# Minibinder variants against RNA polymerase subunit omega

The target is omega, a small subunit of DNA-directed RNA polymerase. Its binding site combines a largely nonpolar helical surface, edged by charged residues, with a neighbouring loop.

Target sequence: MLNPPLNQLTSQIKSKYLIATTAAKRAREIDEQPETELLSEYHSFKPVGRALEEIADGKIRPVISSDYYGKE

Starting 78-residue minibinder: MSEKEQIELEDAADDLILALADVLKSPSKANIARAKRKAARAMRVAEKYRGSPLGRMYLELAETWRRLILEIERRRNS

The predicted pose of the binder on its target:
């Protein structure tokens, strides 16, 4: 992750809580199945940073469903 | 910031978000306690790097994730 500023993340996902739950689900997926990575190049070394890069690039939509906490 | 510093920051955040994922699936006392410990560490590491944009971003995320953990705990206890 080469310094995606918080405002770039919030331009893709408006809620910091949705960013947290989306990143948690995606980081777990990357950790378990690295072949699902969506970008051709990452600057981050760990799954959480890579998930955040995907969110900042607009490749990932928020998870609001029952799989992870979204809205309750 | 150096590669070593970035890896330290990302490692703490990665531990936290994986612990948070476990809390979201199963908010047991053990999972919540572990996530709280990971949040405290992630905030300490991010504080060390708050002079950089990346450190400030992870500090804000770690604080947000900690608040989510505490809210889940509150609902569990009510």
């Amino acid at each position: 992750m080469l310094n995606p500023p918080l405002n770039q993340l919030t331009s893709q996902i408006k809620s910091k809580y949705l960013i947290a739950t989306t990143a948690a689900k995606r980081a777990r997926e990357i950790d378990e199945q690295p072949e699902t990575e969506l970008l051709s190049e990452y600057h981050s070394f760990k799954p959480v940073g890579r998930a955040l890069e995907e969110i900042a690039d607009g490749k990932i939509r928020p998870v609001i469903s029952s799989d992870y906490y979204g809205k309750e | 910031m150096s590669e070593k510093e970035q890896i330290e920051l990302e490692d703490a955040a990665d531990d936290l978000i994986l612990a948070l994922a476990d809390v979201l699936k199963s908010p047991s006392k053990a999972n919540i306690a572990r996530a709280k410990r990971k949040a405290a560490r992630a905030m300490r590491v991010a504080e060390k790097y708050r002079g950089s944009p990346l450190g400030r971003m992870y500090l804000e995320l770690a604080e947000t994730w900690r608040r989510l953990i505490l809210e889940i705990e509150r609902r569990r206890n009510s």

The binder's first and third helices face target helical residues from Lys16 to Asp31 and Pro47 to Leu52, plus the His43–Lys46 loop. All structures and shifts in binding described here come from computation, not measurement. Each variant is compared with the baseline, the best design so far.

1. Thr64→Val changes a third-helix residue lying against target Lys16 and Tyr17. Predicted binding is preserved in this mutant, and the baseline stays. Valine keeps both contacts and adds target Ala20. Its similar shape may explain why the hydroxyl is dispensable.

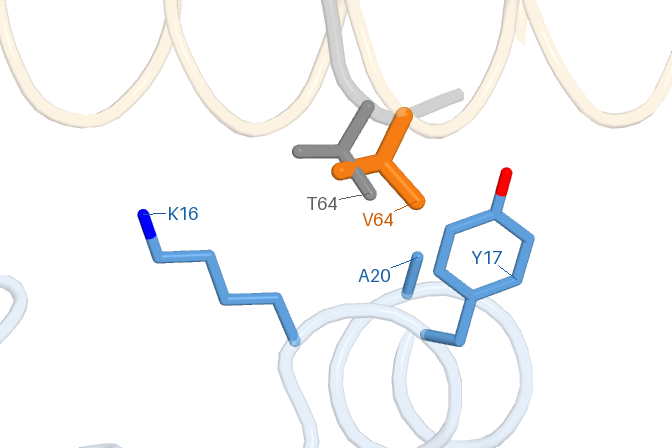
Thr64→Val, with the old side chain gray, the new one orange, and target Lys16, Tyr17 and Ala20 blue. Only one of the repeated predictions is pictured each time, with dashes for its possible hydrogen bonds; the text follows the consensus of the predictions, so the two can differ.

2. Ile17→Ala shortens a first-helix side chain touching target Ala24 and Val48. In this model, the change appears to improve binding, and it enters the baseline. Alanine retains both contacts, while binder Leu20 reaches target Ala24 and binder Trp65 meets target Val48 and hydrogen-bonds to the target's Ala20 backbone. Less bulk probably lets these neighbours settle closer.

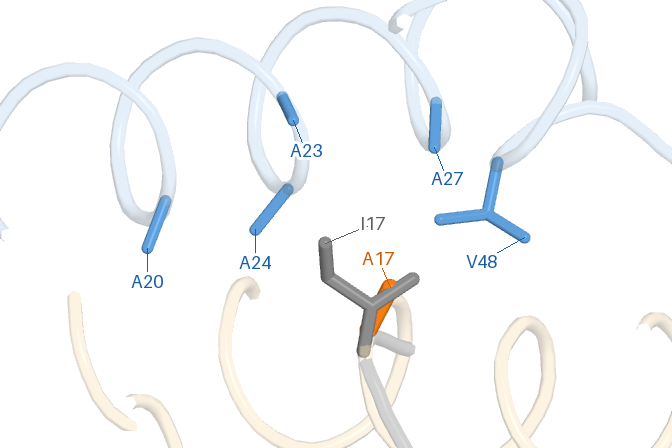
Ile17→Ala beside target Ala20, Ala23, Ala24, Ala27 and Val48.

3. Glu71→Asp shortens a third-helix residue with no consistent target contact. When you put it into the binder, predicted affinity holds, and Glu71 stays. Aspartate touches and hydrogen-bonds to target Tyr17, but binder Lys25 approaches the similarly charged target Arg28. The effects may cancel.

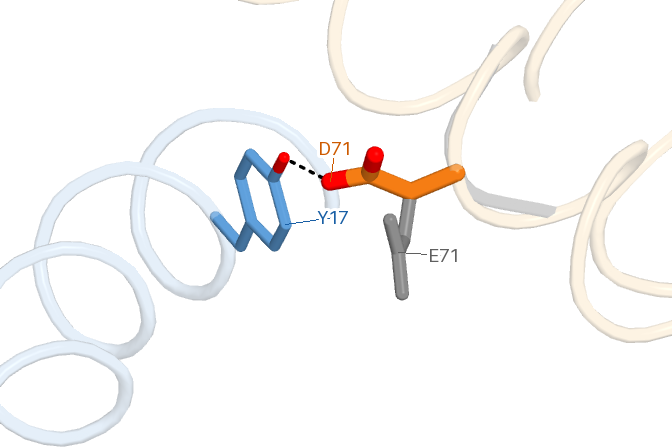
Glu71→Asp near target Tyr17, with the old binder overlaid on the new pose.

4. Glu3→Leu alters the start of the first helix, where glutamate rests on target Phe45. The mutant's computed binding is diminished, so the change is dropped. Leucine still meets Phe45, but binder Ala17 loses target Ala24 and binder Tyr58 loses target Leu52, suggesting a looser fit elsewhere.

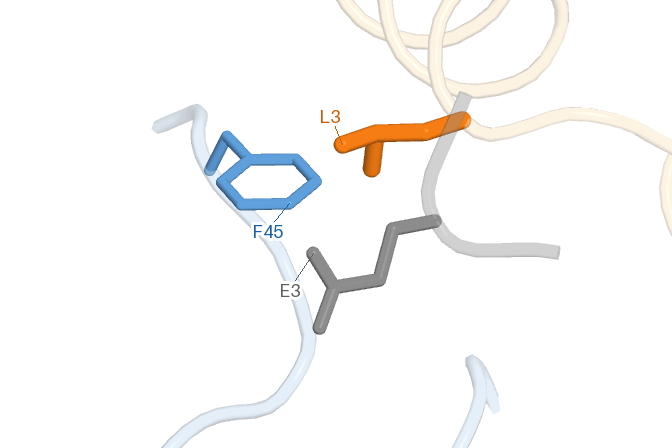
Glu3→Leu beside target Phe45.

5. Glu10→Phe replaces a first-helix residue that lies along target Ser44, Phe45 and Lys46 and hydrogen-bonds to the backbone of the latter two. In this model, the binder appears far worse at binding, and Glu10 stays. No reliable bound arrangement emerges. A likely cause is that phenylalanine cannot supply those hydrogen bonds.

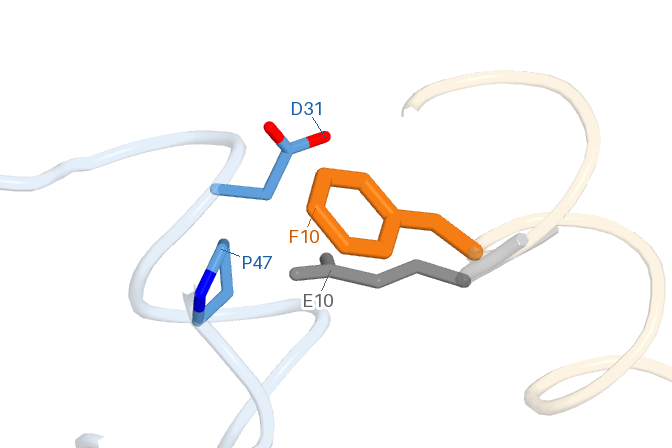
Glu10→Phe with target Asp31 and Pro47, the old binder overlaid on the new pose.

6. Asp11→Lys reverses a first-helix charge that forms a salt bridge with target Lys46. With lysine in place, expected affinity holds, and the baseline is unchanged. Contact with Lys46 survives without the bridge, which may contribute little because water competes for both charges.

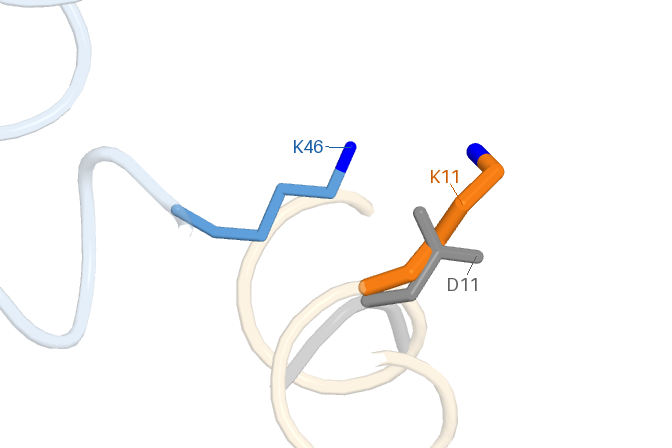
Asp11→Lys beside target Lys46.

7. Asp14→Phe replaces a first-helix residue that touches target Lys46, Pro47 and Val48, hydrogen-bonds to the Val48 backbone and sits near target Asp31. Predicted binding is diminished in the mutant, which is set aside. The ring touches target Ala27, Asp31, Pro47 and Val48 but forfeits the hydrogen bond. Binder Tyr58, Glu60 and Trp65 also lose interactions, so the bulk may disturb the third helix's seating.

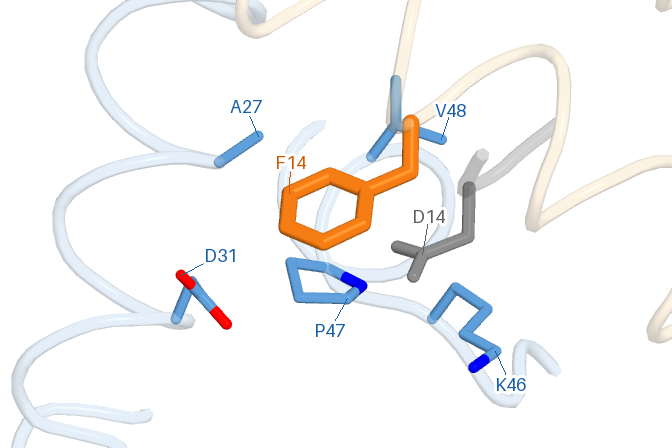
Asp14→Phe among target Ala27, Asp31, Lys46, Pro47 and Val48.

8. Glu10→Asn puts a shorter, neutral amide in place of the glutamate bonded to the target loop. The change appears to leave modelled binding far weaker and is not kept. The binder's placement becomes uncertain. Polarity alone seems insufficient without glutamate's reach or charge.

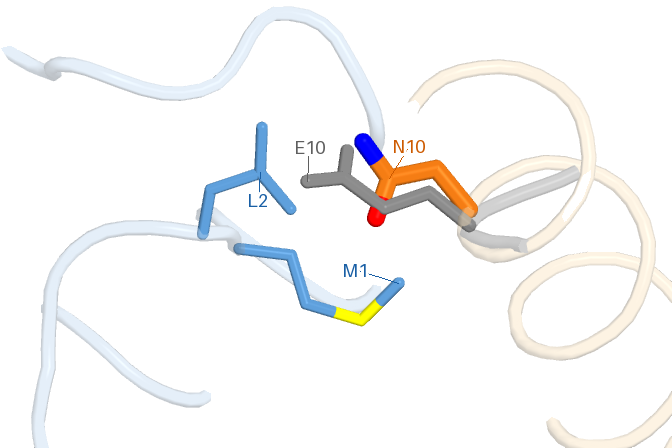
Glu10→Asn with target Met1 and Leu2, the old binder overlaid on the new pose.

9. Leu68→Phe enlarges a third-helix residue resting against target Tyr17. When you introduce it, predicted affinity falls, so Leu68 remains. Phenylalanine touches target Tyr17, Ala20, Thr21 and Tyr69, while binder Trp65 loses its hydrogen bond to the target's Ala20 backbone. The ring may gain its contacts by crowding that neighbour.

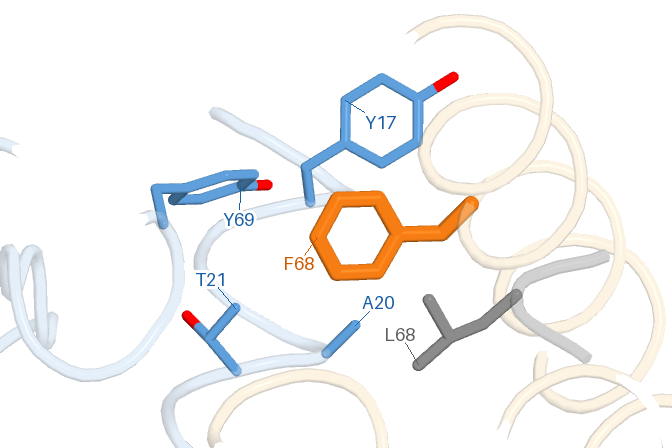
Leu68→Phe among target Tyr17, Ala20, Thr21 and Tyr69.

10. Glu10→Thr places a short, branched side chain where glutamate meets target Ser44 through Lys46. The mutant's computed binding is greatly diminished, and the baseline stands. Its pose is too uncertain to assign contacts. As with phenylalanine and asparagine, the likely deficit is a carboxylate that reaches the loop backbone.

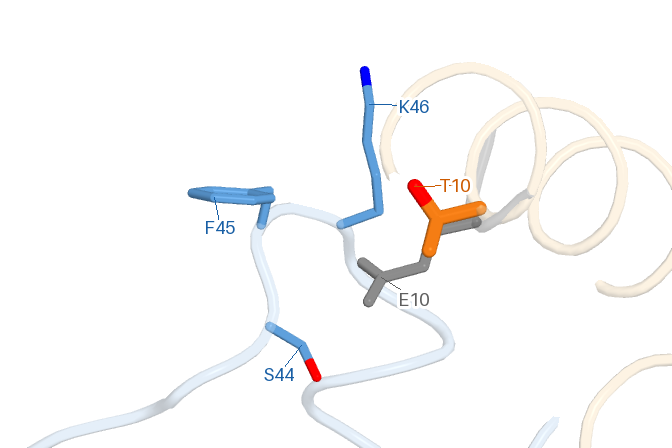
Glu10→Thr with target Ser44, Phe45 and Lys46.

11. Leu68→Met swaps the leucine against target Tyr17 for a flexible, unbranched chain. In this model, binding appears worse, and leucine is retained. Methionine touches target Thr21 instead, while binder Leu20 and Leu24 lose target Ala24 and Thr21, respectively. Together with phenylalanine, this suggests that shape matters here beyond hydrophobicity.

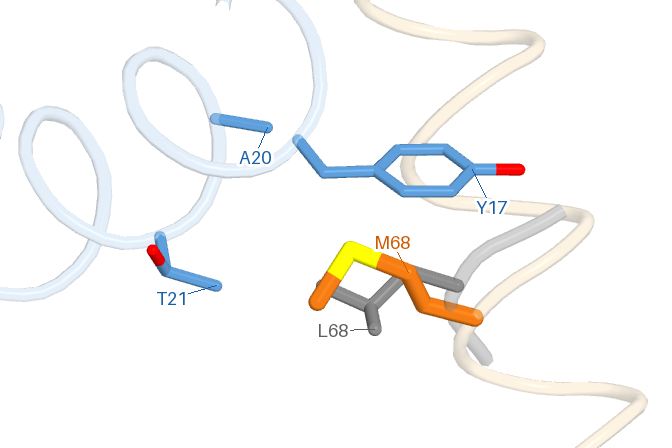
Leu68→Met beside target Tyr17, Ala20 and Thr21.

12. Asp11→Val removes the binder charge paired with target Lys46. When you put valine here, modelled affinity holds, leaving the baseline as it is. Valine still touches Lys46, again suggesting that the salt bridge is optional.

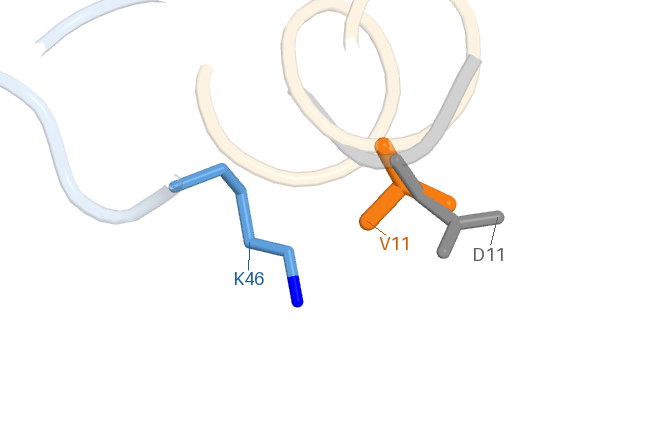
Asp11→Val beside target Lys46.

13. Asp22→His replaces the first-helix salt-bridge partner of target Arg28. Predicted binding is diminished in this mutant, so Asp22 stays. Histidine finds no lasting target contact, and the backbone of binder Leu18 loses its hydrogen bond to Arg28. Aspartate probably both attracts the arginine and positions it for that bond.

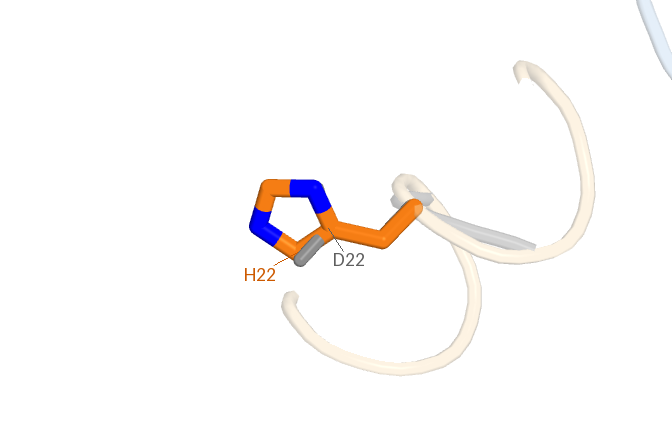
Asp22→His with the old binder overlaid on the new pose and no target residue close enough to draw.

14. Glu3→Trp puts a large aromatic group where the binder meets target Phe45. In this model, binding appears no better or worse, and Glu3 remains. Tryptophan keeps the Phe45 contact, and binder Lys25 approaches target Arg28. The local contacts do not explain why tryptophan is tolerated when leucine is not.

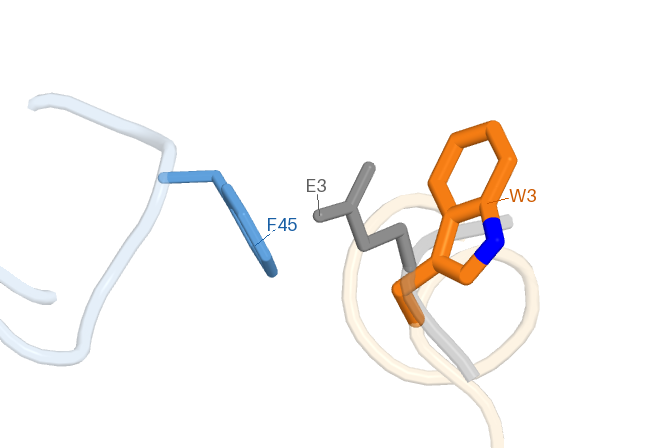
Glu3→Trp beside target Phe45.

15. Leu20→Ile moves the branch point of a first-helix side chain touching target Ala24. When you make this change, predicted affinity rises sharply, and the variant becomes the baseline. Isoleucine keeps that contact, and binder Trp65 now reaches target Ala24 as binder Ala17 leaves it. Binder Leu24 gains target Lys25. Better packing around the target helix plausibly outweighs binder Lys25 coming close to target Arg28.

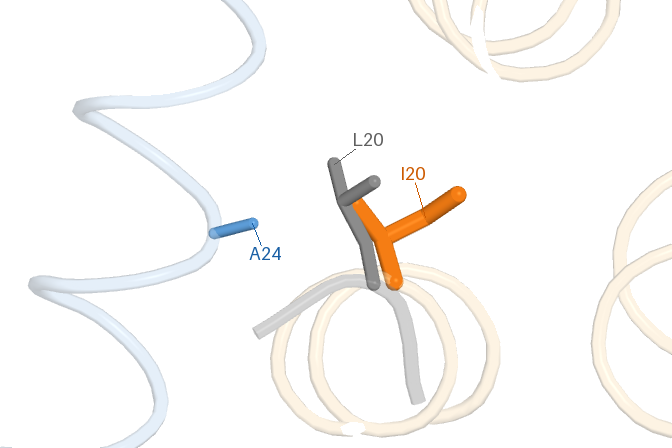
Leu20→Ile beside target Ala24.

16. Asp14→Asn neutralizes the binder residue that touches target Lys46, Pro47 and Val48 and hydrogen-bonds to the Val48 backbone. The mutant's predicted binding is enhanced, and the change is kept. Unlike phenylalanine, asparagine preserves all these interactions. Binder Glu10 gains contact with target Phe45, and binder Lys25 no longer sits near target Arg28. Shedding charge while keeping the hydrogen bond may make this position easier to bury.

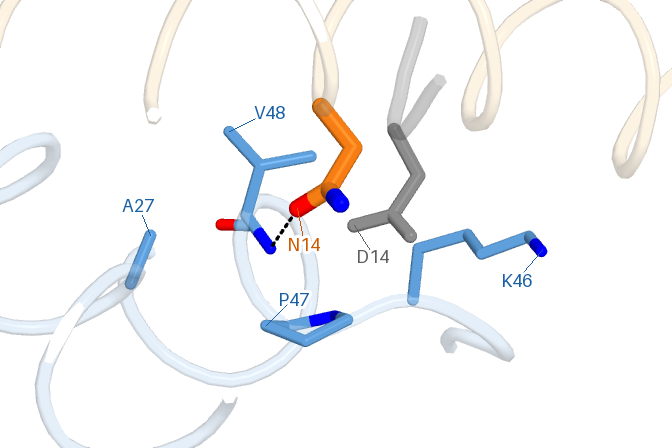
Asp14→Asn among target Ala27, Lys46, Pro47 and Val48.

The best design combines Ile17→Ala, Leu20→Ile and Asp14→Asn. It is predicted to bind far better than the start, with a confidently modelled interface.

Final sequence: MSEKEQIELEDAANDLALAIADVLKSPSKANIARAKRKAARAMRVAEKYRGSPLGRMYLELAETWRRLILEIERRRNS

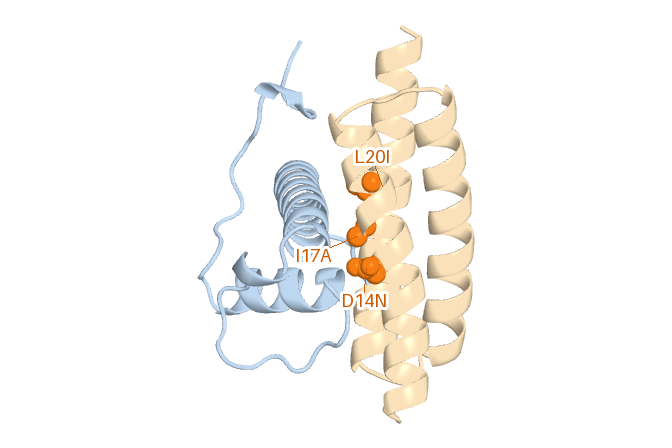
The final complex, with the target pale blue, the binder pale orange and the side chains that differ from the start as orange spheres.

Against this target, the predictions favor polar anchors around a closely fitted nonpolar centre. The binder's anchors are Glu10 for the target's Phe45–Lys46 backbone, Asn14 for the target's Val48 backbone, and Asp22 for target Arg28. For packing, they favor a small alanine at binder position 17, isoleucine at 20 and leucine at 68, with binder Trp65 seated against the target's helices.

Binder positions 11, 64 and 71 tolerate the substitutions tried, while position 3 accepts tryptophan but not leucine. The predictions argue most strongly against replacing Glu10, and also against phenylalanine at 14 or 68, methionine at 68, and giving up the Asp22 salt bridge.